# Reading a minibinder interface, substitution by substitution

The target is acetolactate synthase from Roseovarius, possibly a single domain of it.

Target sequence: MGRAAALTGVWLFCGTVGASGQAALPELLPLPSGGVAHLHETLSDRPGPGLIYRFRFVQDGFEVTEGGFDAVMSDLQYLCDSYAVPRLPSVGPQPDQVVISLAGAKTVFGEPTPGVAQVFEAFRVENGVCIWEEF

Starting minibinder: MYRVYGSLKIDVDGVILRLQRLIDEDTGDPVVRVSQEGSEPEVTFKAKGDISKALYEALEEFKKEFL

Predicted starting complex, target first:
Amino acid sequence: MGRAAALTGVWLFCGTVGASGQAALPELLPLPSGGVAHLHETLSDRPGPGLIYRFRFVQDGFEVTEGGFDAVMSDLQYLCDSYAVPRLPSVGPQPDQVVISLAGAKTVFGEPTPGVAQVFEAFRVENGVCIWEEF
Amino acid sequence: MYRVYGSLKIDVDGVILRLQRLIDEDTGDPVVRVSQEGSEPEVTFKAKGDISKALYEALEEFKKEFL
């Protein structure tokens, strides 16, 4: 009966130290299409009269397919509504457009990346909802 | 005349293409159009049945013809 105290002390120290190593994992985003994407880069710029926020996603191996355009458009809408909008600044200048892009691999903004599929679309945010409009 | 009801932009090696879904307001027929932004060349197809397939075919025709 005199040995129960020694076992308790050792267990607690080992468990606590081991649990403190939280790995920083990329946030994986399941898409309506069934694909999985992650955010690669966020940019803000003023290429014209208004402020644009760009959320650039990667879905490894994404390709433009014969039957896949409606699903891709739905994925971009979803990413804008559910990912981008909550991450826009709550104070200061609001973006005139939010641009969502999805690529098959990491790309450099503004540079060609041969062999990597990339699609994108611009939205206007109104009342927390992304509105597609023709330009 | 056409009404646009959806679009998507695709980056093809630095060339930005606009893929559009249209309705012919006179006939009710679905139409697809691929064009380069700020440029004159375009490909327009009547989309019979599968809109997504028609977009893909129009995109491939644009790439073949103009790129």

All structures and effects here come from a structure prediction model, and real binding may differ.

## 1. What does G6R/I10L do to the starting design?

Prediction: The pair is predicted to stabilize the complex.

Both positions lie on the binder's first strand. Gly6 only grazes the target's Trp132, whereas arginine is long enough to lie against both Trp132 and Met73. Leu10 keeps isoleucine's contacts with target Val64 and Val119 but loses Phe69, and binder Ser7 gains a backbone hydrogen bond to Trp132. Arginine's added reach is a plausible benefit, though the two effects cannot be separated. This design becomes the incumbent, the best so far.

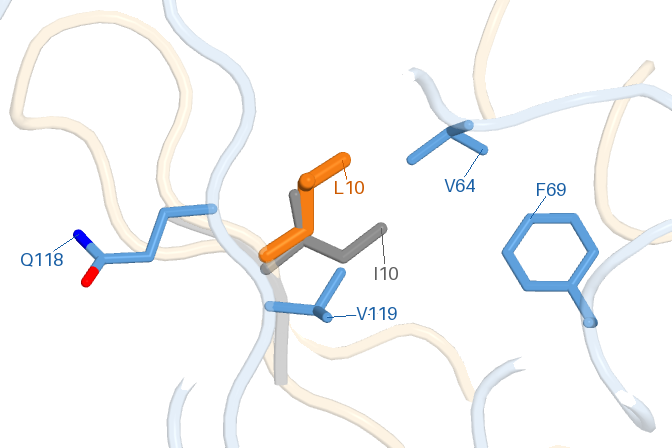
I10L beside target Val64, Phe69, Gln118 and Val119, with the old side chain gray, the new one orange and target residues blue. Here and below, any dashes link polar atoms that lie close in one sampled model; a bond that most other predictions lack is treated as absent in the text.

## 2. How does S7A compare?

Prediction: Predicted affinity is essentially unchanged.

Alanine still rests against the target's Trp132, although the backbone hydrogen bond to that residue disappears. Serine's hydroxyl seems dispensable at this spot on the first strand. The incumbent stays.

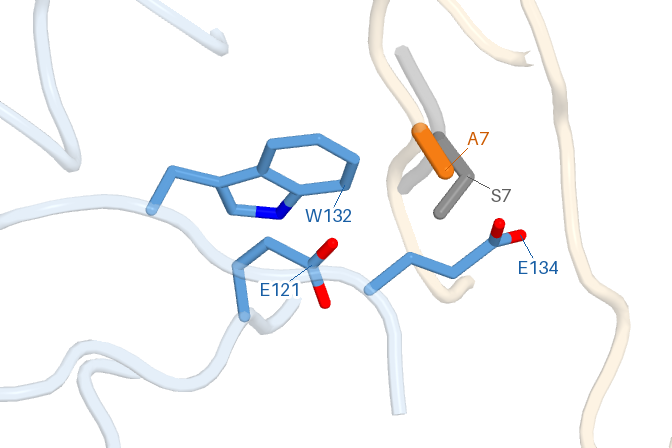
S7A with target Glu121, Trp132 and Glu134.

## 3. What happens with K53L?

Prediction: The design is predicted to bind about as tightly as the incumbent, which remains.

Position 53, on the binder's helix, leans on target Glu66 as either lysine or leucine, suggesting that the positive charge adds little. Elsewhere, binder Arg21 loses its salt bridge to target Asp70, and binder Glu57 no longer sits near the like charge of Glu66.

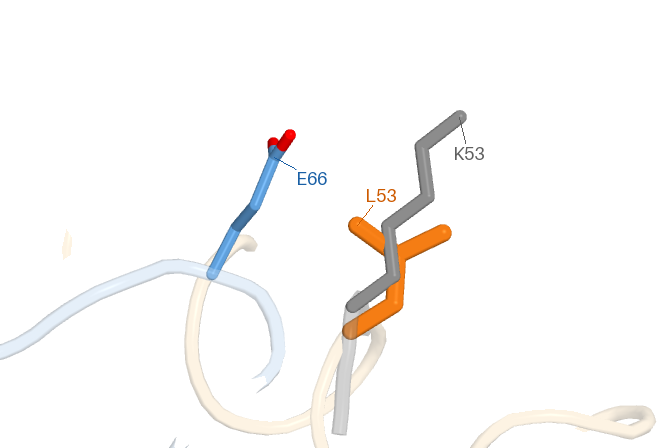
K53L next to target Glu66.

## 4. Where does I16K/K53I lead?

Prediction: Predicted affinity falls sharply.

Ile16, on the binder's second strand, lies against target Phe120, but lysine finds no stable partner. Ile53 keeps the contact with target Glu66. Since leucine was tolerated at 53, suspicion falls on putting a charge in place of hydrophobic Ile16, although isoleucine's poorer fit to a helix could contribute. Neither substitution is kept.

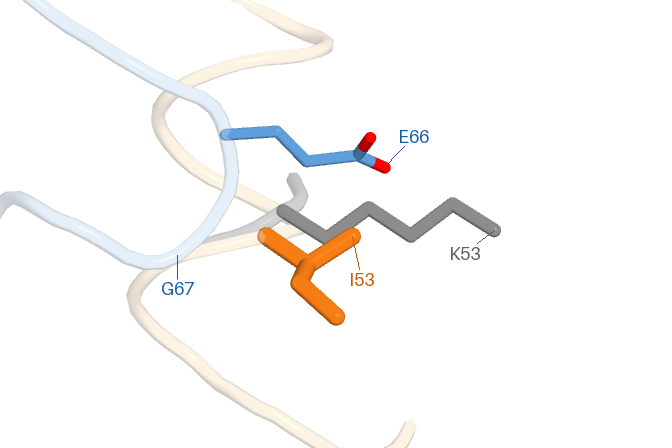
K53I with target Glu66 and Gly67.

## 5. What comes of S7A/R21M?

Prediction: This design is predicted to bind more tightly.

On the second strand, Met21 trades arginine's salt bridge with target Asp70 for nonpolar contact with Met73. Ala7 retains both the packing and the backbone hydrogen bond with target Trp132, while binder Leu8 slips away from target Phe69 and Val72.

S7A alone was neutral, so R21M probably makes the difference, by itself or together with alanine. An exposed salt bridge competes with water and may be worth less than covering a greasy side chain. Both substitutions enter the incumbent.

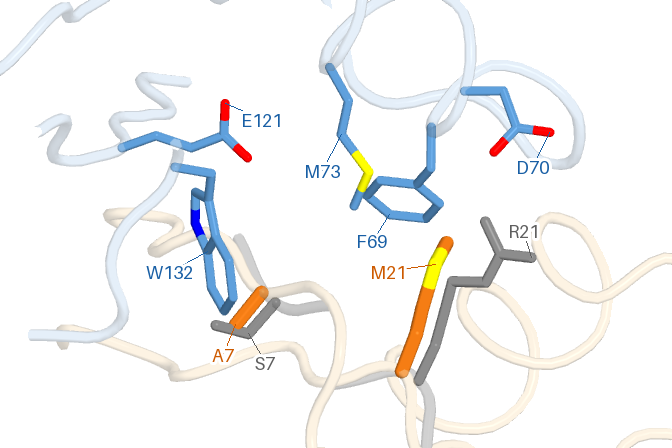
S7A and R21M with target Phe69, Asp70, Met73, Glu121 and Trp132.

## 6. How does R6K/L59D fare?

Prediction: The pair is predicted to destabilize the complex and is dropped.

In the incumbent, Arg6 touches target Met73 and Trp132 and forms a salt bridge with Glu121. Lysine, lacking arginine's broad, flat tip, keeps only Met73. On the binder's helix, Leu59 brushes target Val64 and Phe69, while aspartate makes no lasting contact and brings charge toward a hydrophobic patch. Binder Leu10 also loses Val64. Either substitution could be responsible.

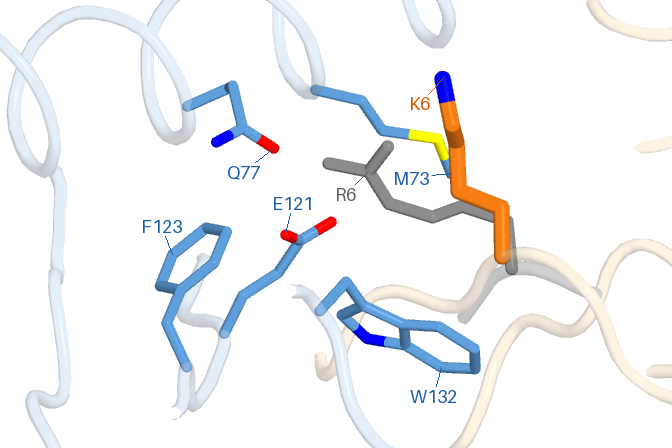
R6K among target Met73, Gln77, Glu121, Phe123 and Trp132.

## 7. What is the effect of A7S/K9N?

Prediction: No clear shift in affinity is predicted.

Asn9 preserves the backbone pairing with target Phe120 and adds hydrogen bonds to that residue's backbone and to Glu121, but gives up lysine's contact with Phe135. Ser7 hydrogen bonds to target Glu121 and Trp132. Meanwhile, binder Arg6 loses its hold on those same two residues, so gains and losses may cancel. The incumbent stands.

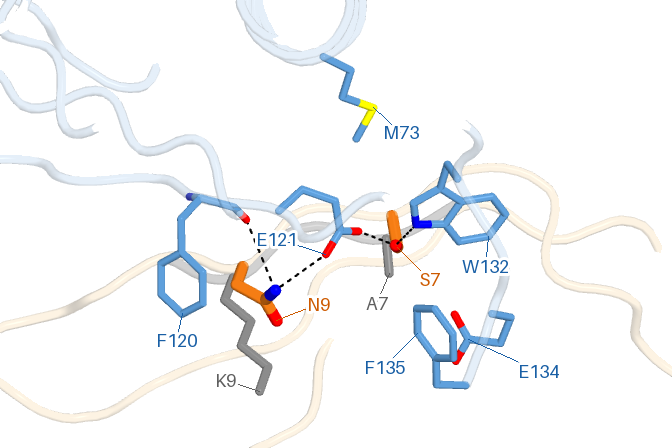
A7S and K9N with target Met73, Phe120, Glu121, Trp132, Glu134 and Phe135.

## 8. What does L10K/S52V do?

Prediction: The complex is predicted to be strongly destabilized, and the pair is discarded.

The model cannot place this binder with confidence, so only the old contacts offer clues. Leu10 sits against target Val64, a nonpolar setting ill suited to lysine. Ser52, on the binder's helix, nestles against target Gly67 and hydrogen bonds to the backbone of Phe69. Valine is bulkier and has no hydroxyl. Either change, or both, might upset docking.

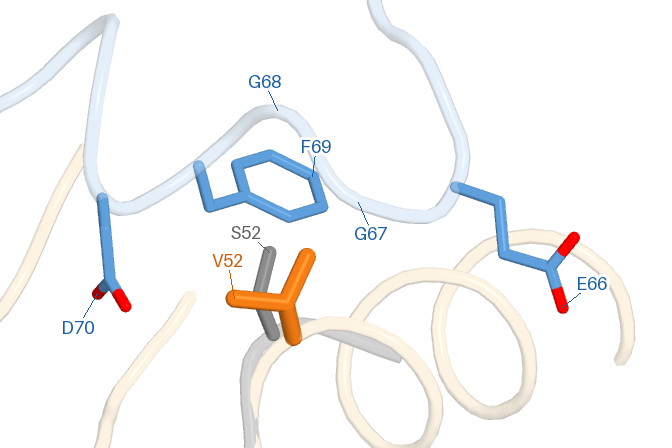
S52V laid onto the earlier design's pose, with target Glu66, Gly67, Gly68, Phe69 and Asp70.

## 9. What follows from L10M/Y56K?

Prediction: This design is predicted to bind more weakly, so the incumbent holds.

Met10 keeps target Val64 and also reaches Val119. On the binder's helix, Tyr56 spreads across target Val64, Thr65, Glu66 and Phe69, a surface that lysine only skims. A thin, flexible chain covers less than an aromatic ring, making Y56K the likelier cause, though it is not tested alone.

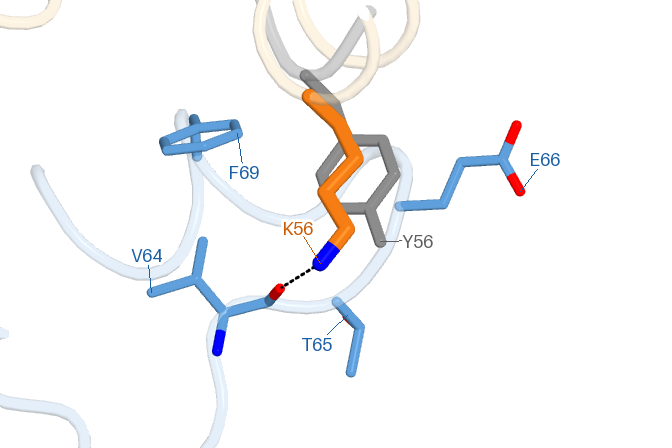
Y56K with target Val64, Thr65, Glu66 and Phe69.

## 10. How does Y5E/K9V compare?

Prediction: Predicted affinity stays level, and neither substitution is adopted.

Position 5 hardly reaches target Trp132 as tyrosine or glutamate. Val9 reproduces lysine's backbone pairing with target Phe120 and its contacts with Phe120 and Phe135, so charge appears unnecessary there. Binder Ile16 loses Phe120 at no evident cost, which suggests that losing this contact does not fully explain design 4.

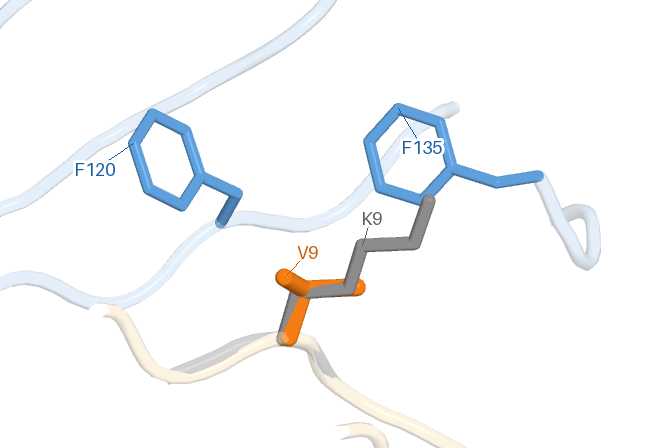
K9V beside target Phe120 and Phe135.

## 11. What happens with K9Y?

Prediction: Predicted affinity rises.

Tyrosine maintains the backbone pairing with target Phe120, lies against Phe120 and Phe135, and adds a hydrogen bond to Glu134. A ring with a polar tip plausibly suits this mix of aromatic and acidic neighbors. Binder Leu8 also regains target Phe69 and Val72 while losing Met73. K9Y joins the incumbent.

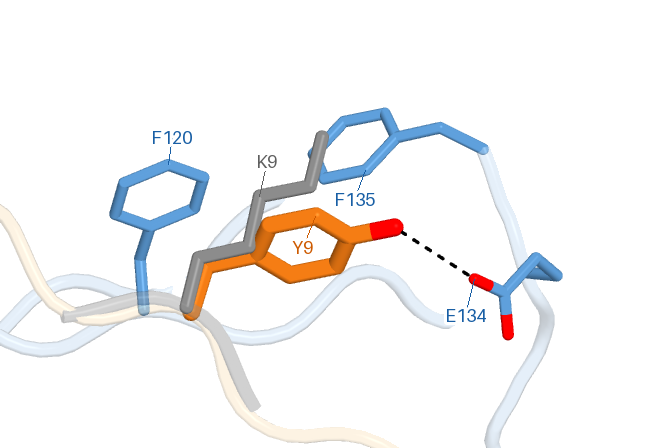
K9Y with target Phe120, Glu134 and Phe135.

## 12. Where does M1G/Y9N lead?

Prediction: The pair is predicted to stabilize the complex and becomes the incumbent.

Asn9 gives up target Phe135 and Glu134, but its compact amide allows hydrogen bonds to Glu121 and the Phe120 backbone, alongside the existing strand pairing. Binder Arg6 moves its salt bridge from target Glu121 to Asp70 and leaves Trp132, while binder Leu8 recovers Met73.

Residue 1 has no steady contact with the target in either form. Still, asparagine brought no gain alongside Ser7 in design 7, so it cannot take sole credit.

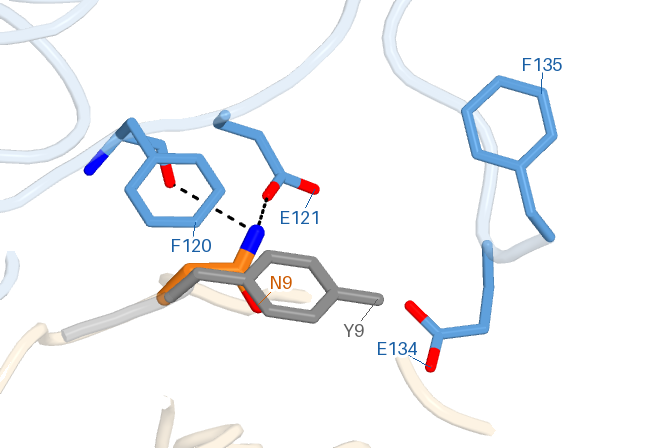
Y9N with target Phe120, Glu121, Glu134 and Phe135.

## 13. What comes of Y5E/L8V?

Prediction: The complex is predicted to be about equally stable.

Leu8, on the first strand, fits among target Phe69, Val72, Met73 and Val119. The shorter valine reaches only the last two. Binder Met21 picks up Met73 and binder Ser52 hydrogen bonds to the Phe69 backbone, perhaps compensating. Position 5 remains peripheral, and the incumbent is unchanged.

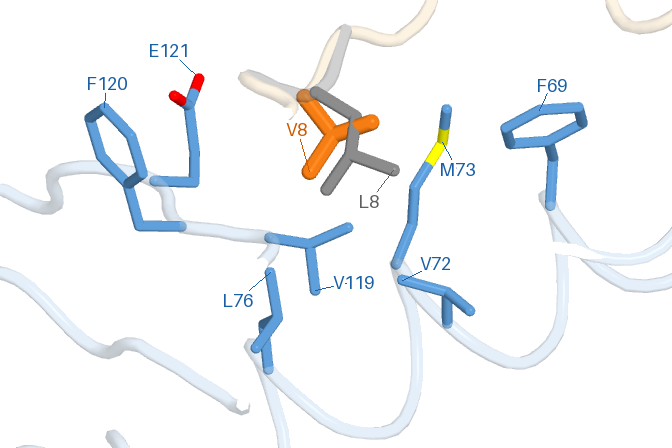
L8V among target Phe69, Val72, Met73, Leu76, Val119, Phe120 and Glu121.

## 14. What does Q20V do?

Prediction: This design is predicted to bind much more weakly and is set aside.

Gln20, on the binder's second strand, hydrogen bonds to target Glu134. Valine is shorter, has no side-chain donor and makes no stable contact. Because this is the only substitution, the result points to glutamine itself, although one lost hydrogen bond may not explain so large a drop.

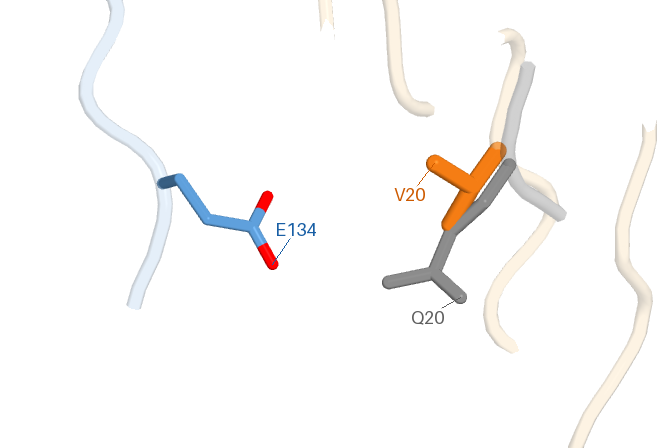
Q20V near target Glu134.

## 15. How does K53E/L59F fare?

Prediction: Little changes in predicted affinity, and the incumbent stays.

Glu53 still leans on target Glu66 despite their like charges, further evidence that charge matters little at this helix position. Phe59 only brushes target Val64, so its larger ring adds no real packing. New hydrogen bonds from binder Arg6 to target Ser74, and from binder Ser52 to the target's Asp70 backbone, could offset some repulsion.

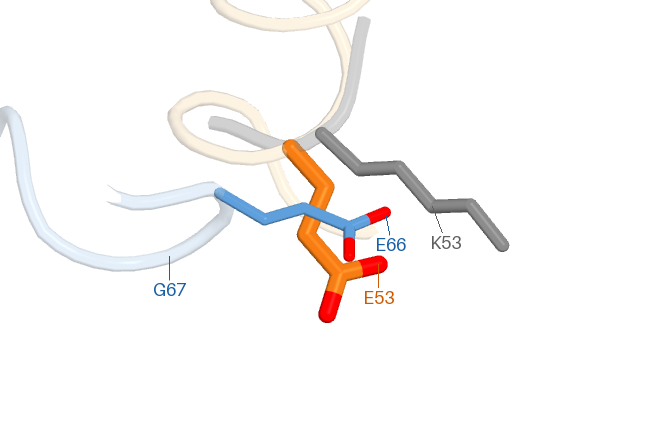
K53E with target Glu66 and Gly67.

## 16. What is the effect of L8Y?

Prediction: The substitution is predicted to destabilize the complex and is not kept.

Tyrosine retains leucine's hydrophobic partners and adds a hydrogen bond to the backbone of target Phe69. However, binder Asn9 loses its extra hydrogen bonds to target Phe120 and Glu121, and binder Tyr56 loses target Val64. The ring may be too bulky for this pocket, nudging its neighbors out of position.

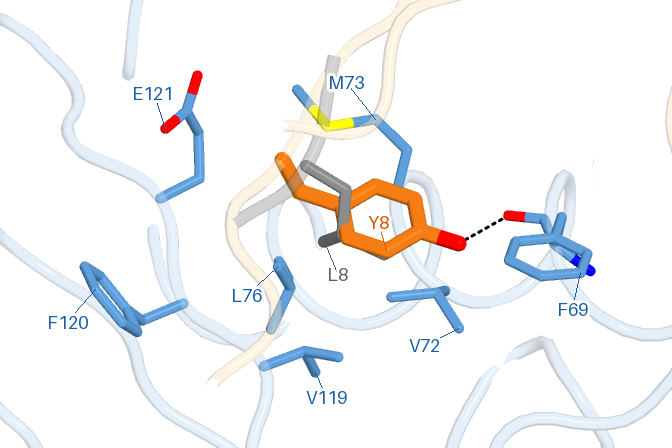
L8Y among target Phe69, Val72, Met73, Leu76, Val119, Phe120 and Glu121.

## 17. What follows from L10V/Q20S?

Prediction: Predicted affinity falls, and the incumbent remains.

Val10 touches target Val119 in place of Val64. Ser20 is polar but apparently too short to reach target Glu134 as glutamine does. New contacts between binder Asp11 and target Gln118 do not make up the difference. The result agrees with Q20V, though L10V may share the cost.

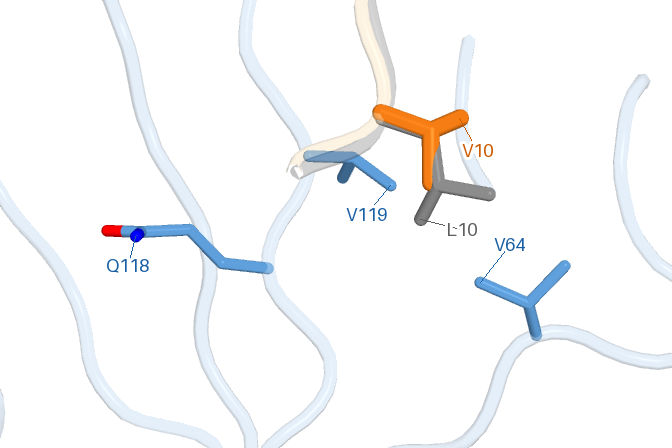
L10V with target Val64, Gln118 and Val119.

## 18. What happens with Y5K/Y56R?

Prediction: A steep fall in affinity is predicted, so both substitutions are dropped.

Lys5, like tyrosine, scarcely meets target Trp132. Arg56 keeps only Thr65 from the target patch that tyrosine covers, and forms no salt bridge with nearby Glu66. Binder Arg6 and Lys53 also lose packing against the target. Together with design 9, this suggests that a long, charged chain is a poor stand-in for the ring at 56, although Y5K may contribute.

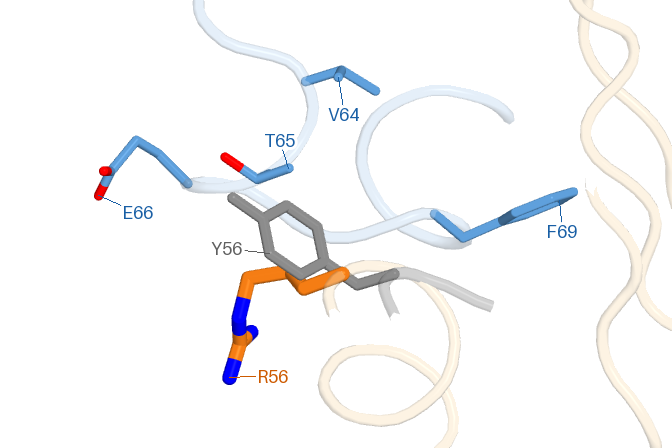
Y56R with target Val64, Thr65, Glu66 and Phe69.

## 19. How does L10I/Q20E compare?

Prediction: The design is predicted to bind more weakly, leaving the incumbent in place.

Ile10 contacts both Val64 and Val119 on the target. Glu20 matches glutamine's size but replaces a hydrogen bond donor with a negative charge, and it no longer engages target Glu134. Binder Arg18 loses its salt bridge to Glu134 too, and binder Tyr56 loses Val64. Repulsion is a reasonable explanation, though L10I cannot be ruled out.

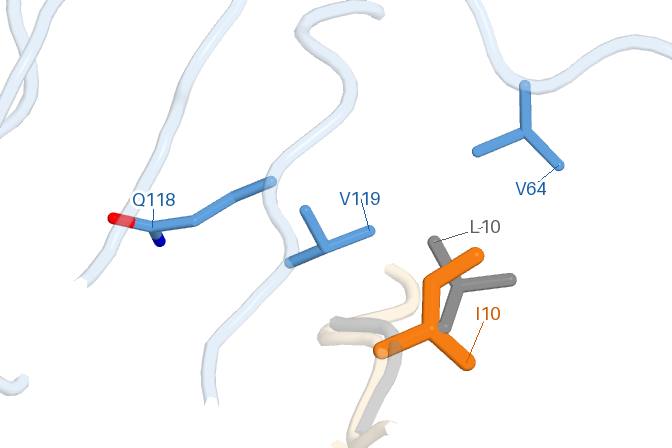
L10I with target Val64, Gln118 and Val119.

## What this target wants from a binder

The best design overall is design 12, carrying M1G/G6R/S7A/K9N/I10L/R21M. It is predicted to bind far more tightly than the start, with a confidently modelled interface.

Final sequence: GYRVYRALNLDVDGVILRLQMLIDEDTGDPVVRVSQEGSEPEVTFKAKGDISKALYEALEEFKKEFL

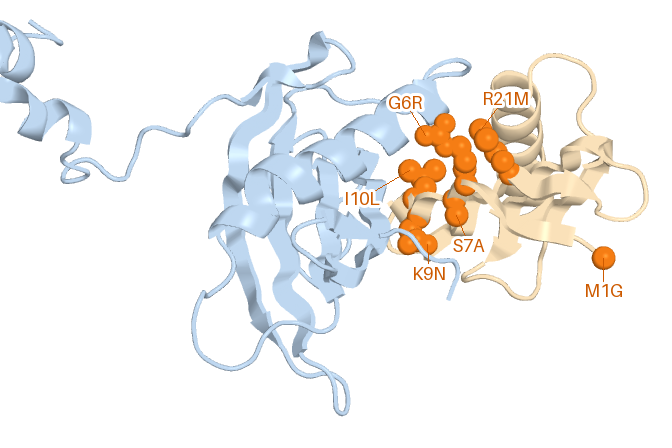
The whole final complex, with the target pale blue, the binder pale orange and side chains that differ from the start as orange spheres.

The predictions favor a binder strand that pairs with the target's own, joining binder Asn9 and Asp11 to the backbones of target Phe120 and Gln118. Around it, they favor hydrophobic cover for target Val64, Phe69, Val72, Met73 and Val119. That means moderate aliphatic side chains at binder positions 8 and 10, Leu19 and Leu55 against Phe69, and tyrosine at 56. Binder Ile16 covers target Phe120, and methionine is favored at 21, although its contact with target Met73 comes and goes.

Toward the target's acidic residues, the predictions favor hydrogen bond donors: Gln20 for Glu134, Asn9 for Glu121, and Arg6 and Arg18 for salt bridges. Tyrosine also suits binder position 9, while 5, 7 and 53 appear more forgiving.

They disfavor a bulky ring at binder position 8 and every replacement tried for Gln20. From paired substitutions, and so less certainly, they also argue against charge at 10, 16, 56 or 59, lysine at 6 and valine at 52.